Designing a minibinder against a Chloroflexota nitroreductase domain protein

The target is a nitroreductase domain-containing protein from Chloroflexota.

Target sequence: MELDEAIKGRRSIRKYKKGAVIPREDLEAMIEAATWAPSSTNVQPWRFILVTQRELIAQMAQAVFDRFQELSKRAYEAGEKRVAAFCRFMRSYGGFFGEASAVIVACTERYDISRFGLDEYALMAKVKELGGPSLEASLIRTVEKSVVMAVQNLLLKAHELGYGACVMDSPLVIEDELRQMLDISEEQQLVMVIPLGVPAQKPQPPERIPVSEVRRYV

Starting binder sequence: GLSPKQFERAQRNLVALYKQAVKDYKESDDEEDKENPLVFGSPPMLASQKEYLIEYFGVDEDELDEIAA

This is the structural model for those sequences.
């Protein structure tokens, strides 16, 4: 598959063939593609959790459903009817990963600046003392950007291999439960959830904002 | 809040998502999927999408029913 074809042909796939199994070899190829992404100071902070047990995937999806149900009830009781409607919608839409053959949870390690001879805590404390901004948010953004680039490679490789994938943020509504279910340490940040399967839908090409509207020369 | 332009774009995107889900429903052969709210294109999923479009965006129900026809 040519590069332009992969970039323009990749779609967010939200429906998957029931009972399909993704071979370990193909999952490994997707992760390998992800690891060729660039990263700040080549720190390679991405950590991927591959969930292939259907019972665990179903538990994760049920937890998302229950959380949005709870939030919908709270929103309704608070008089926030539009928010309640959004949460009712998200019970289903936020959990469609539950029907995937596999789910990848993409996490990031903290940015390890010790390879420059710096202590992260000392640096953050000193910059704050000097009236600078909080560096913690900046360091988190740095490693999250690296993971996002790795995930895009993963999505392109999945597409090349004939699989469908989608990036989901909504499952992070149950971040604390995900950490417990998947034994994710407090030092890692969850970035996104990626369902994978054999496509059972063929979405039309999405609308693209013209290039002239999203760039300017200086 | 959302600007009028942002609101219209979100509405168009969610209507397009509903159209895709309707297509998936019409192409589905799996009876078990008809009751599963997590399956894209299932009647429970379609109902939740329709409700959100009506309640939040004020989309005309007749318009959505025509899409589903």
């Amino acid at each position: 598959m040519e590069l332009d074809e992969a970039i323009k042909g990749r779609r967010s796939i939200r429906k998957y063939k029931k009972g399909a199994v993704i071979p370990r070899e193909d999952l490994e190829a997707m992760i390998e593609a992800a690891t060729w992404a660039p990263s700040s100071t080549n720190v390679q902070p991405w950590r991927f959790i591959l969930v292939t047990q259907r019972e665990l995937i179903a538990q994760m999806a049920q937890a998302v459903f229950d959380r949005f149900q709870e939030l919908s009830k709270r929103a309704y009781e608070a008089g926030e009817k539009r928010v309640a409607a959004f949460c009712r919608f998200m019970r289903s839409y936020g959990g469609f990963f539950g029907e995937a053959s596999a789910v990848i949870v993409a996490c990031t390690e903290r940015y390890d600046i010790s390879r420059f001879g710096l202590d992260e805590y000392a640096l953050m404390a000193k910059v704050k003392e000097l009236g600078g901004p909080s560096l913690e948010a900046s360091l988190i953004r740095t490693v999250e950007k690296s993971v996002v680039m790795a995930v895009q490679n993963l999505l392109l490789k999945a597409h090349e291999l004939g699989y469908g994938a989608c990036v989901m943020d909504s499952p992070l509504v149950i971040e604390d439960e995900l950490r417990q279910m998947l034994d994710i340490s407090e030092e890692q940040q969850l970035v996104m959830v990626i369902p994978l399967g054999v496509p059972a839908q063929k979405p039309q090409p999405p609308e693209r904002i013209p290039v002239s509207e999203v760039r300017r020369y200086v | 809040g959302l600007s009028p332009k942002q609101f219209e774009r979100a509405q168009r995107n969610l209507v397009a998502l509903y159209k895709q889900a309707v297509k998936d429903y019409k192409e589905s052969d799996d009876e078990e999927d008809k009751e599963n709210p997590l399956v894209f294109g299932s009647p429970p999923m379609l109902a939740s999408q329709k409700e959100y479009l009506i309640e939040y965006f004020g989309v005309d129900e007749d318009e959505l029913d025509e899409i589903a026809a």

All structures here, and all judgments of whether a change strengthens, weakens or preserves binding, are computed rather than measured.

Step 1 makes the mutation Q20F in the binder's first helix, where Gln20 rests against Pro203 in a target loop. It seems from the prediction that Q20F is strongly unfavorable to binding, so the starting design stays. The variant has no reliable modelled placement on the target. An aromatic ring often pairs well with proline, but this site may lack room for one, or may need a polar side chain.

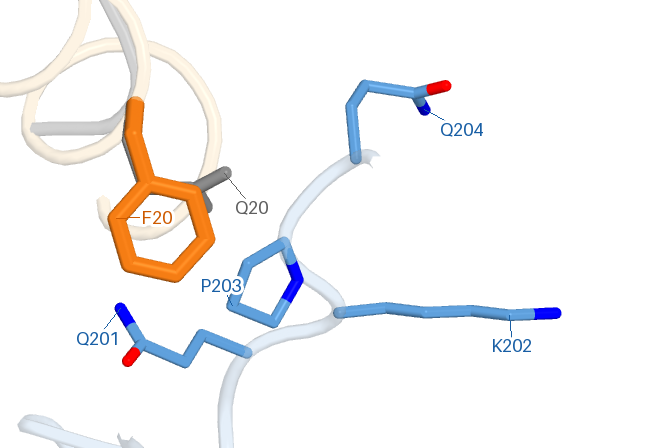
Q20F overlaid on the earlier design's pose near target residues Gln201 to Gln204, with the old side chain gray, the new one orange and the target's residues blue. Dashes in these pictures mark polar contacts in a single prediction; the discussion ignores those that don't recur across predictions.

Step 2 tries Y56Q in the binder's third helix, where Tyr56 lies against the target's Arg82. This variant is predicted to bind more tightly and becomes the best design so far. Gln56 only grazes Arg82, but the binder's Ser48, Glu51 and Glu55 now reach the target's Phe89, Ala85 and Lys81, respectively. Meanwhile binder Tyr52 leaves target Ala85, and binder Lys23 loses its hydrogen bond to the backbone of target Lys202. The smaller side chain may let the helix settle differently.

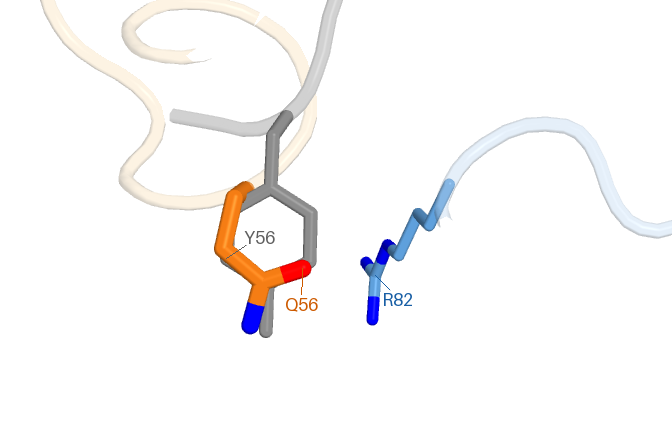
Y56Q beside the target's Arg82.

Step 3 combines Q20D/K23A in the first helix, where Gln20 contacts the target's Pro203 and Lys23 now just brushes its Lys202. Introducing the pair sharply decreases predicted affinity, and it is dropped. Asp20 still meets Pro203, while Ala23 has no lasting contact. Binder Leu38 gains contact with target Ser92, but binder Asp24 loses both its packing and its backbone hydrogen bond with target Lys15. That disturbance may be the cost, and either mutation could cause it.

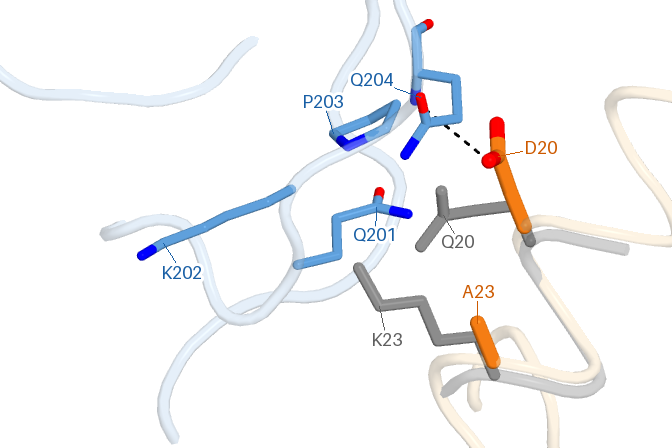
Q20D/K23A with target residues Gln201 to Gln204.

Step 4 makes M45L/Q49F in the third helix. Met45 sits on the target's Ser92 and Tyr93, and Gln49 on its Phe89. The variant's affinity is estimated to be higher than that of the best design so far, and both mutations are carried forward. Leu45 keeps only the Ser92 contact, and Phe49 lies against Phe89. A ring is a plausible improvement over a polar amide on this aromatic surface, and leucine is less flexible than methionine, but the two contributions cannot be separated.

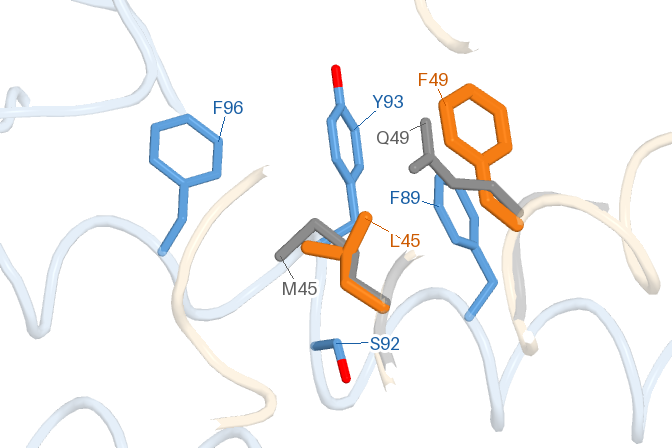
M45L/Q49F with the target's Phe89, Ser92, Tyr93 and Phe96.

Step 5 tests Q56Y, restoring tyrosine where the binder's Gln56 skims the target's Arg82. Introduced into the binder, Q56Y leaves predicted affinity roughly conserved, so Gln56 stays. Tyr56 again packs against Arg82, and binder Tyr52 regains target Ala85. Glutamine's earlier advantage does not reappear, perhaps because it depends on the residues at binder positions 45 and 49.

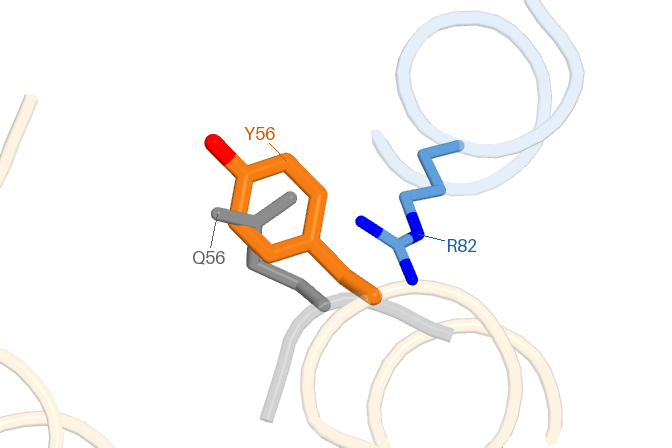
Q56Y next to the target's Arg82.

Step 6 pairs Q20A/F40Q. In the current model, the binder's Gln20 lightly touches target residues Gln201 to Gln204, while Phe40, in a binder loop, presses against the target's Arg14 and Tyr93. The pair appears highly unfavorable to predicted binding and is set aside. No dependable bound arrangement emerges. Losing a ring that can lie against both an arginine and a tyrosine is a likely cost, although shortening binder residue 20 may also matter.

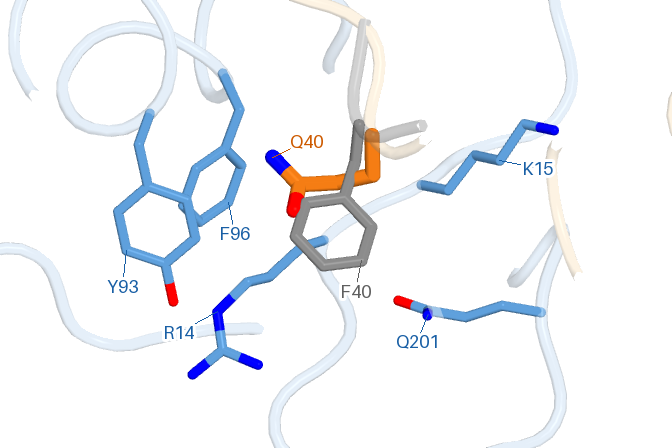
F40Q with the target's Arg14, Lys15, Tyr93, Phe96 and Gln201.

Step 7 makes V39I in the same binder loop, where Val39 contacts the target's Glu99. The variant is expected to bind about as well as the best design so far, which keeps Val39. Ile39 holds the same contact. Binder Asp33 gains a salt bridge to target Lys15, binder Asp24 loses its backbone hydrogen bond to that lysine, and binder Glu32 replaces Asp33 as the like charge near Glu99. These small exchanges may simply cancel.

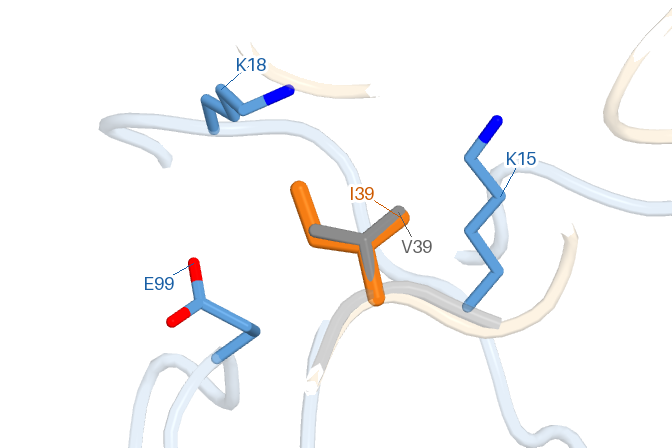
V39I with the target's Lys15, Lys18 and Glu99.

Step 8 combines L17Y/D30R. Leu17, in the first helix, packs against the target's Arg14 and Tyr93, and Asp30, in a binder loop, forms a salt bridge with its Lys18. Introducing these mutations greatly lowers modelled affinity, and neither is kept. Tyr17 makes only glancing contact with leucine's partners and Arg30 has no stable partner, though binder Asp24 gains packing with target Gln201. Tyrosine may fit poorly, arginine may be repelled by Lys18, or both.

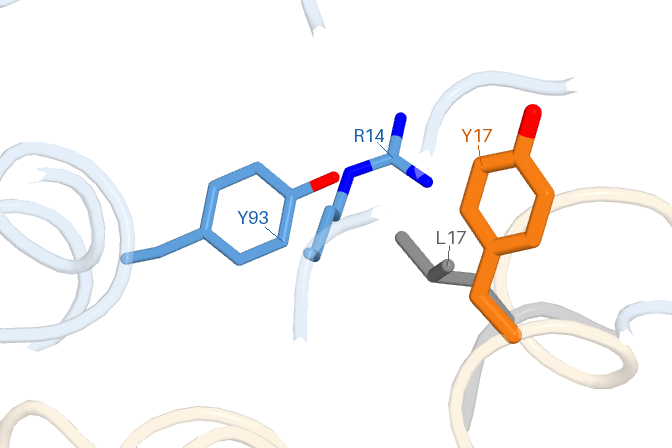
L17Y with the target's Arg14 and Tyr93.

Step 9 tries Y52F in the third helix, where Tyr52 lies on the target's Phe86 and Phe89. This variant's affinity is estimated to be close to that of the best design so far, so Tyr52 remains. Phe52 retains both contacts, which suggests that the ring does the work and the hydroxyl adds little.

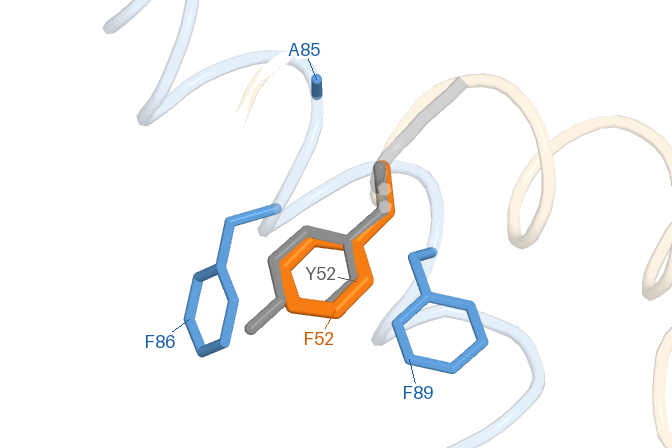
Y52F with the target's Ala85, Phe86 and Phe89.

Step 10 makes D30E, lengthening the binder side chain that packs and pairs with the target's Lys18. Placed in the binder, D30E gives an essentially unchanged predicted affinity, and Asp30 stays. Glu30 only brushes Lys18, without the salt bridge. That particular bridge therefore looks dispensable, at least while the charge stays negative, so its loss alone is unlikely to explain step 8.

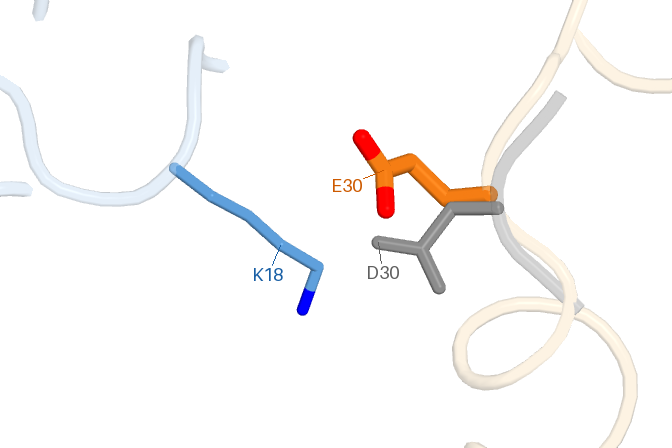
D30E beside the target's Lys18.

Step 11 joins N13D/E55D. Asn13, in the first helix, is in slight contact with the target's Glu207. Glu55, in the third, makes a backbone hydrogen bond with the target's Arg82 and packs against its Ala85. According to the model, the pair is very unfavorable to binding, and it is discarded. Asp13 puts a negative charge near Glu207, and Asp55 keeps Ala85 but loses the hydrogen bond. Charge repulsion and shortened reach are both plausible causes.

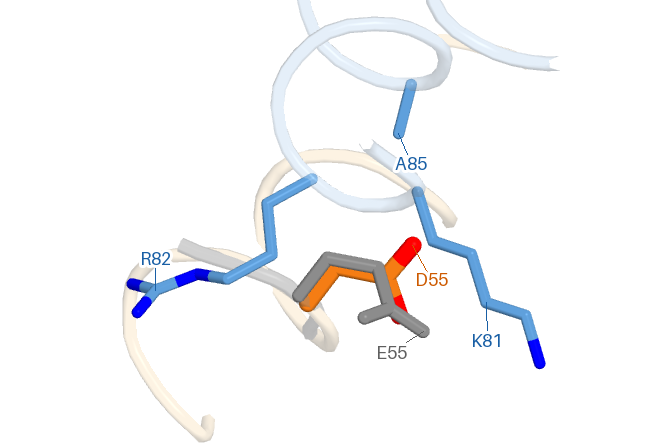
E55D with the target's Lys81, Arg82 and Ala85.

Step 12 tests F40E/S48Y. The binder's Phe40 sits against the target's Arg14 and Tyr93, and Ser48, in the third helix, against its Phe89. This variant is predicted to bind far more loosely and is not adopted. The model cannot place it with confidence. Glutamate could in principle pair with Arg14, but it gives up the ring's nonpolar surface, while tyrosine may crowd the space that serine occupies.

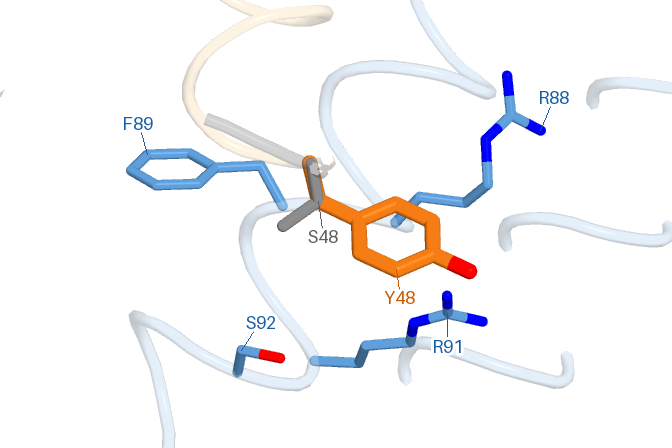
S48Y overlaid on the earlier design's pose, with the target's Arg88, Phe89, Arg91 and Ser92.

Step 13 makes R12Y in the first helix, where Arg12 forms a salt bridge with the target's Glu207. Introducing R12Y leaves computed affinity about the same, so Arg12 is retained. Tyr12 hydrogen-bonds to Glu207 and packs against it, apparently making up for the lost charge pair.

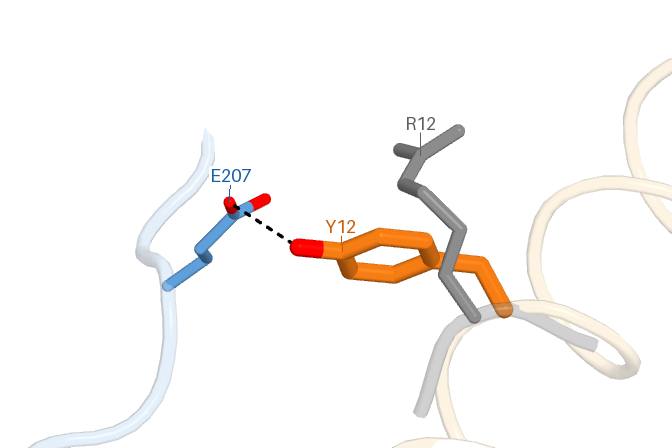
R12Y beside the target's Glu207.

Step 14 combines R9V/Q20K in the first helix. Arg9 lies against the target's Ile209, and Gln20 skirts target residues Gln201 to Gln204. The variant's affinity is estimated to be much lower than that of the best design so far, and both mutations are dropped. Lys20 contacts Pro203, but Val9 has no persistent contact. Binder Arg12 loses its salt bridge to target Glu207, binder Leu17 leaves target Arg14, and binder Asp24 loses its backbone hydrogen bond to target Lys15. The whole helix seems less well seated, through either mutation or both.

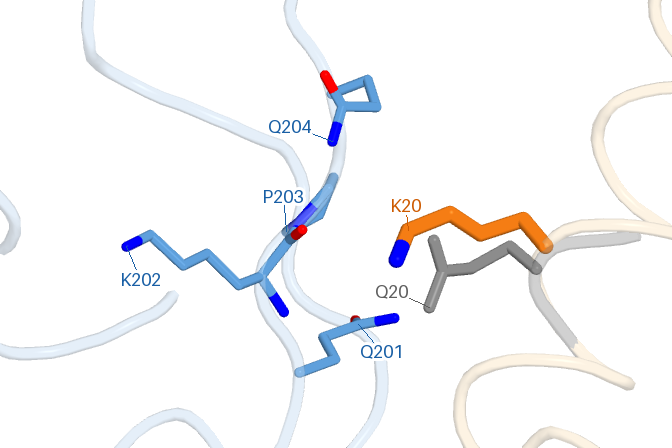
Q20K with target residues Gln201 to Gln204.

Step 15 tries L38V/F40I in the binder loop, where Leu38 covers the target's Gly95 and Phe40 meets its Arg14 and Tyr93. Introduced together, they compromise predicted affinity and are not kept. Val38 still touches Gly95, and Ile40 holds both old partners while adding the target's Phe96. Binder Leu45 and Phe49 gain contact with target Tyr93 as binder Leu17 loses it. The contacts do not readily explain the decline, though smaller, branched side chains may fill the site less snugly.

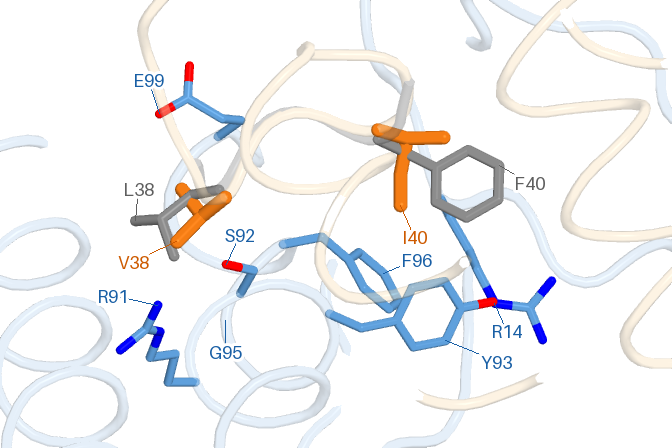
L38V/F40I with the target's Arg14, Tyr93, Gly95, Phe96 and neighboring residues.

Step 16 makes D33L/F40L. Asp33, in the binder's second helix, forms a salt bridge with the target's Lys18 and lies near its like-charged Glu99, while Phe40 rests on the target's Arg14 and Tyr93. The combination appears strongly unfavorable to predicted binding, and the best design so far stands. No trustworthy complex is obtained. Any relief of repulsion from Glu99 is presumably outweighed by losing the salt bridge, the aromatic ring or both.

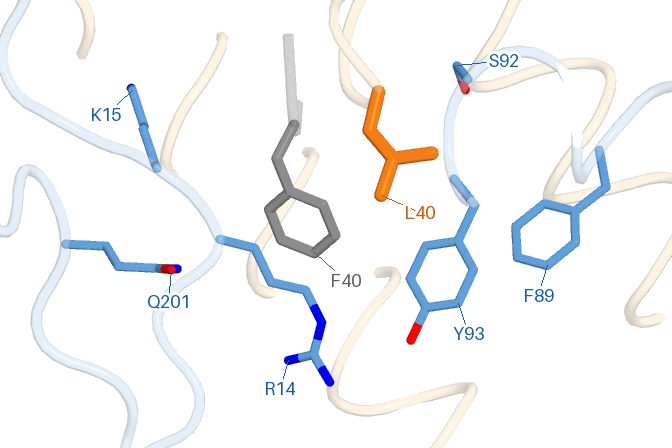
F40L with the target's Arg14, Lys15, Phe89, Ser92, Tyr93 and Gln201.

Step 17 pairs L14N/P43E, in the binder's first and third helices respectively. Neither Leu14 nor Pro43 is in regular contact with the target. This variant is predicted to bind more tightly and becomes the best design so far. Asn14 and Glu43 have no lasting target contacts either, so the interface offers no explanation. An effect on the binder's own fold or overall charge is possible.

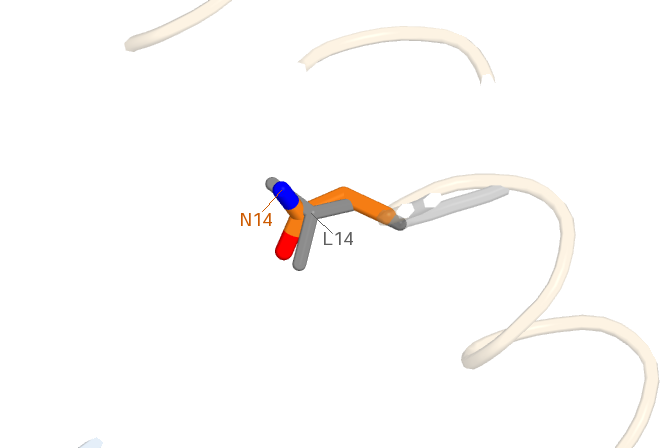
L14N, with no target residue near enough to be drawn.

Step 18 tests E51F/Y52W in the third helix. Glu51 touches the target's Ala85 and forms a salt bridge with its Arg88, and Tyr52 lies on its Phe86 and Phe89. Introducing the pair leaves predicted affinity much as it was, so it is not carried forward. Phe51 keeps Ala85 without the salt bridge, and Trp52 spans Ala85, Phe86 and Phe89. Binder Leu45 and Ser48 also gain contact with target Phe89 and Arg88, respectively. The added packing may offset the lost charge pair.

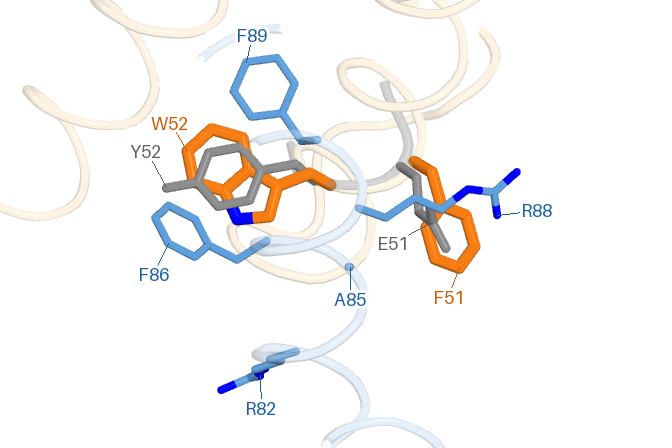
E51F/Y52W with the target's Arg82, Ala85, Phe86, Arg88 and Phe89.

The best design overall is the one from step 17, carrying L14N/P43E/M45L/Q49F/Y56Q. It is predicted to bind far better than the starting design, with a confidently modelled interface.

Final binder sequence: GLSPKQFERAQRNNVALYKQAVKDYKESDDEEDKENPLVFGSEPLLASFKEYLIEQFGVDEDELDEIAA

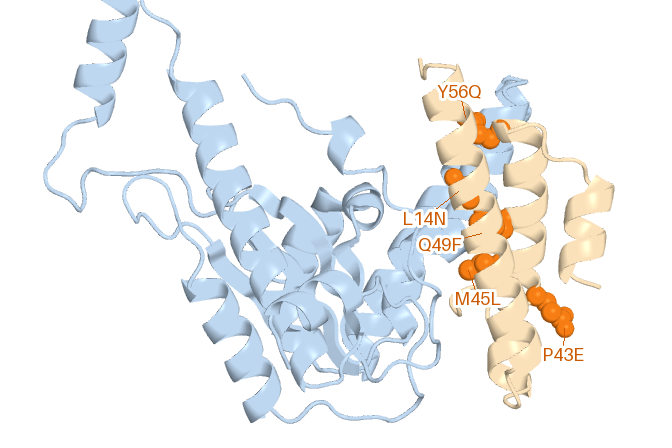
The whole final complex, with the target pale blue, the binder pale orange and the side chains that differ from the start shown as orange spheres.

The predictions favor nonpolar cover for the target's aromatic residues. Binder Phe40 and Leu17 meet target Arg14 and Tyr93, with binder Leu38 nearby on target Ala61 and Gly95. Every variant replacing Phe40 fares worse, even with another hydrophobic residue, although each also carries a second mutation. Against target Phe86 and Phe89, the favored third helix has Leu45 alongside a small Ser48, Phe49 and an aromatic residue at 52. Tyrosine and phenylalanine serve equally at 52, and tryptophan is tolerated together with Phe51.

Around this packing, the predictions favor keeping the polar contacts. Binder Asp24 holds target Lys15 and Gln201, acidic binder residues 30, 32 and 33 face target Lys18, and binder Glu55 reaches target Arg82. Binder Arg9 lies on target Ile209, and either arginine or tyrosine at binder position 12 suits target Glu207. Gln20 is best left beside target Pro203, since every variant replacing it falls sharply, including phenylalanine on its own. Binder positions 39 and 56 allow some latitude.

The clearest things to avoid are phenylalanine at binder position 20 and loss of the ring at 40. On the weaker evidence of single paired trials, the predictions also argue against tyrosine at binder position 17 or 48, a positive charge facing target Lys18 and a negative charge beside target Glu207.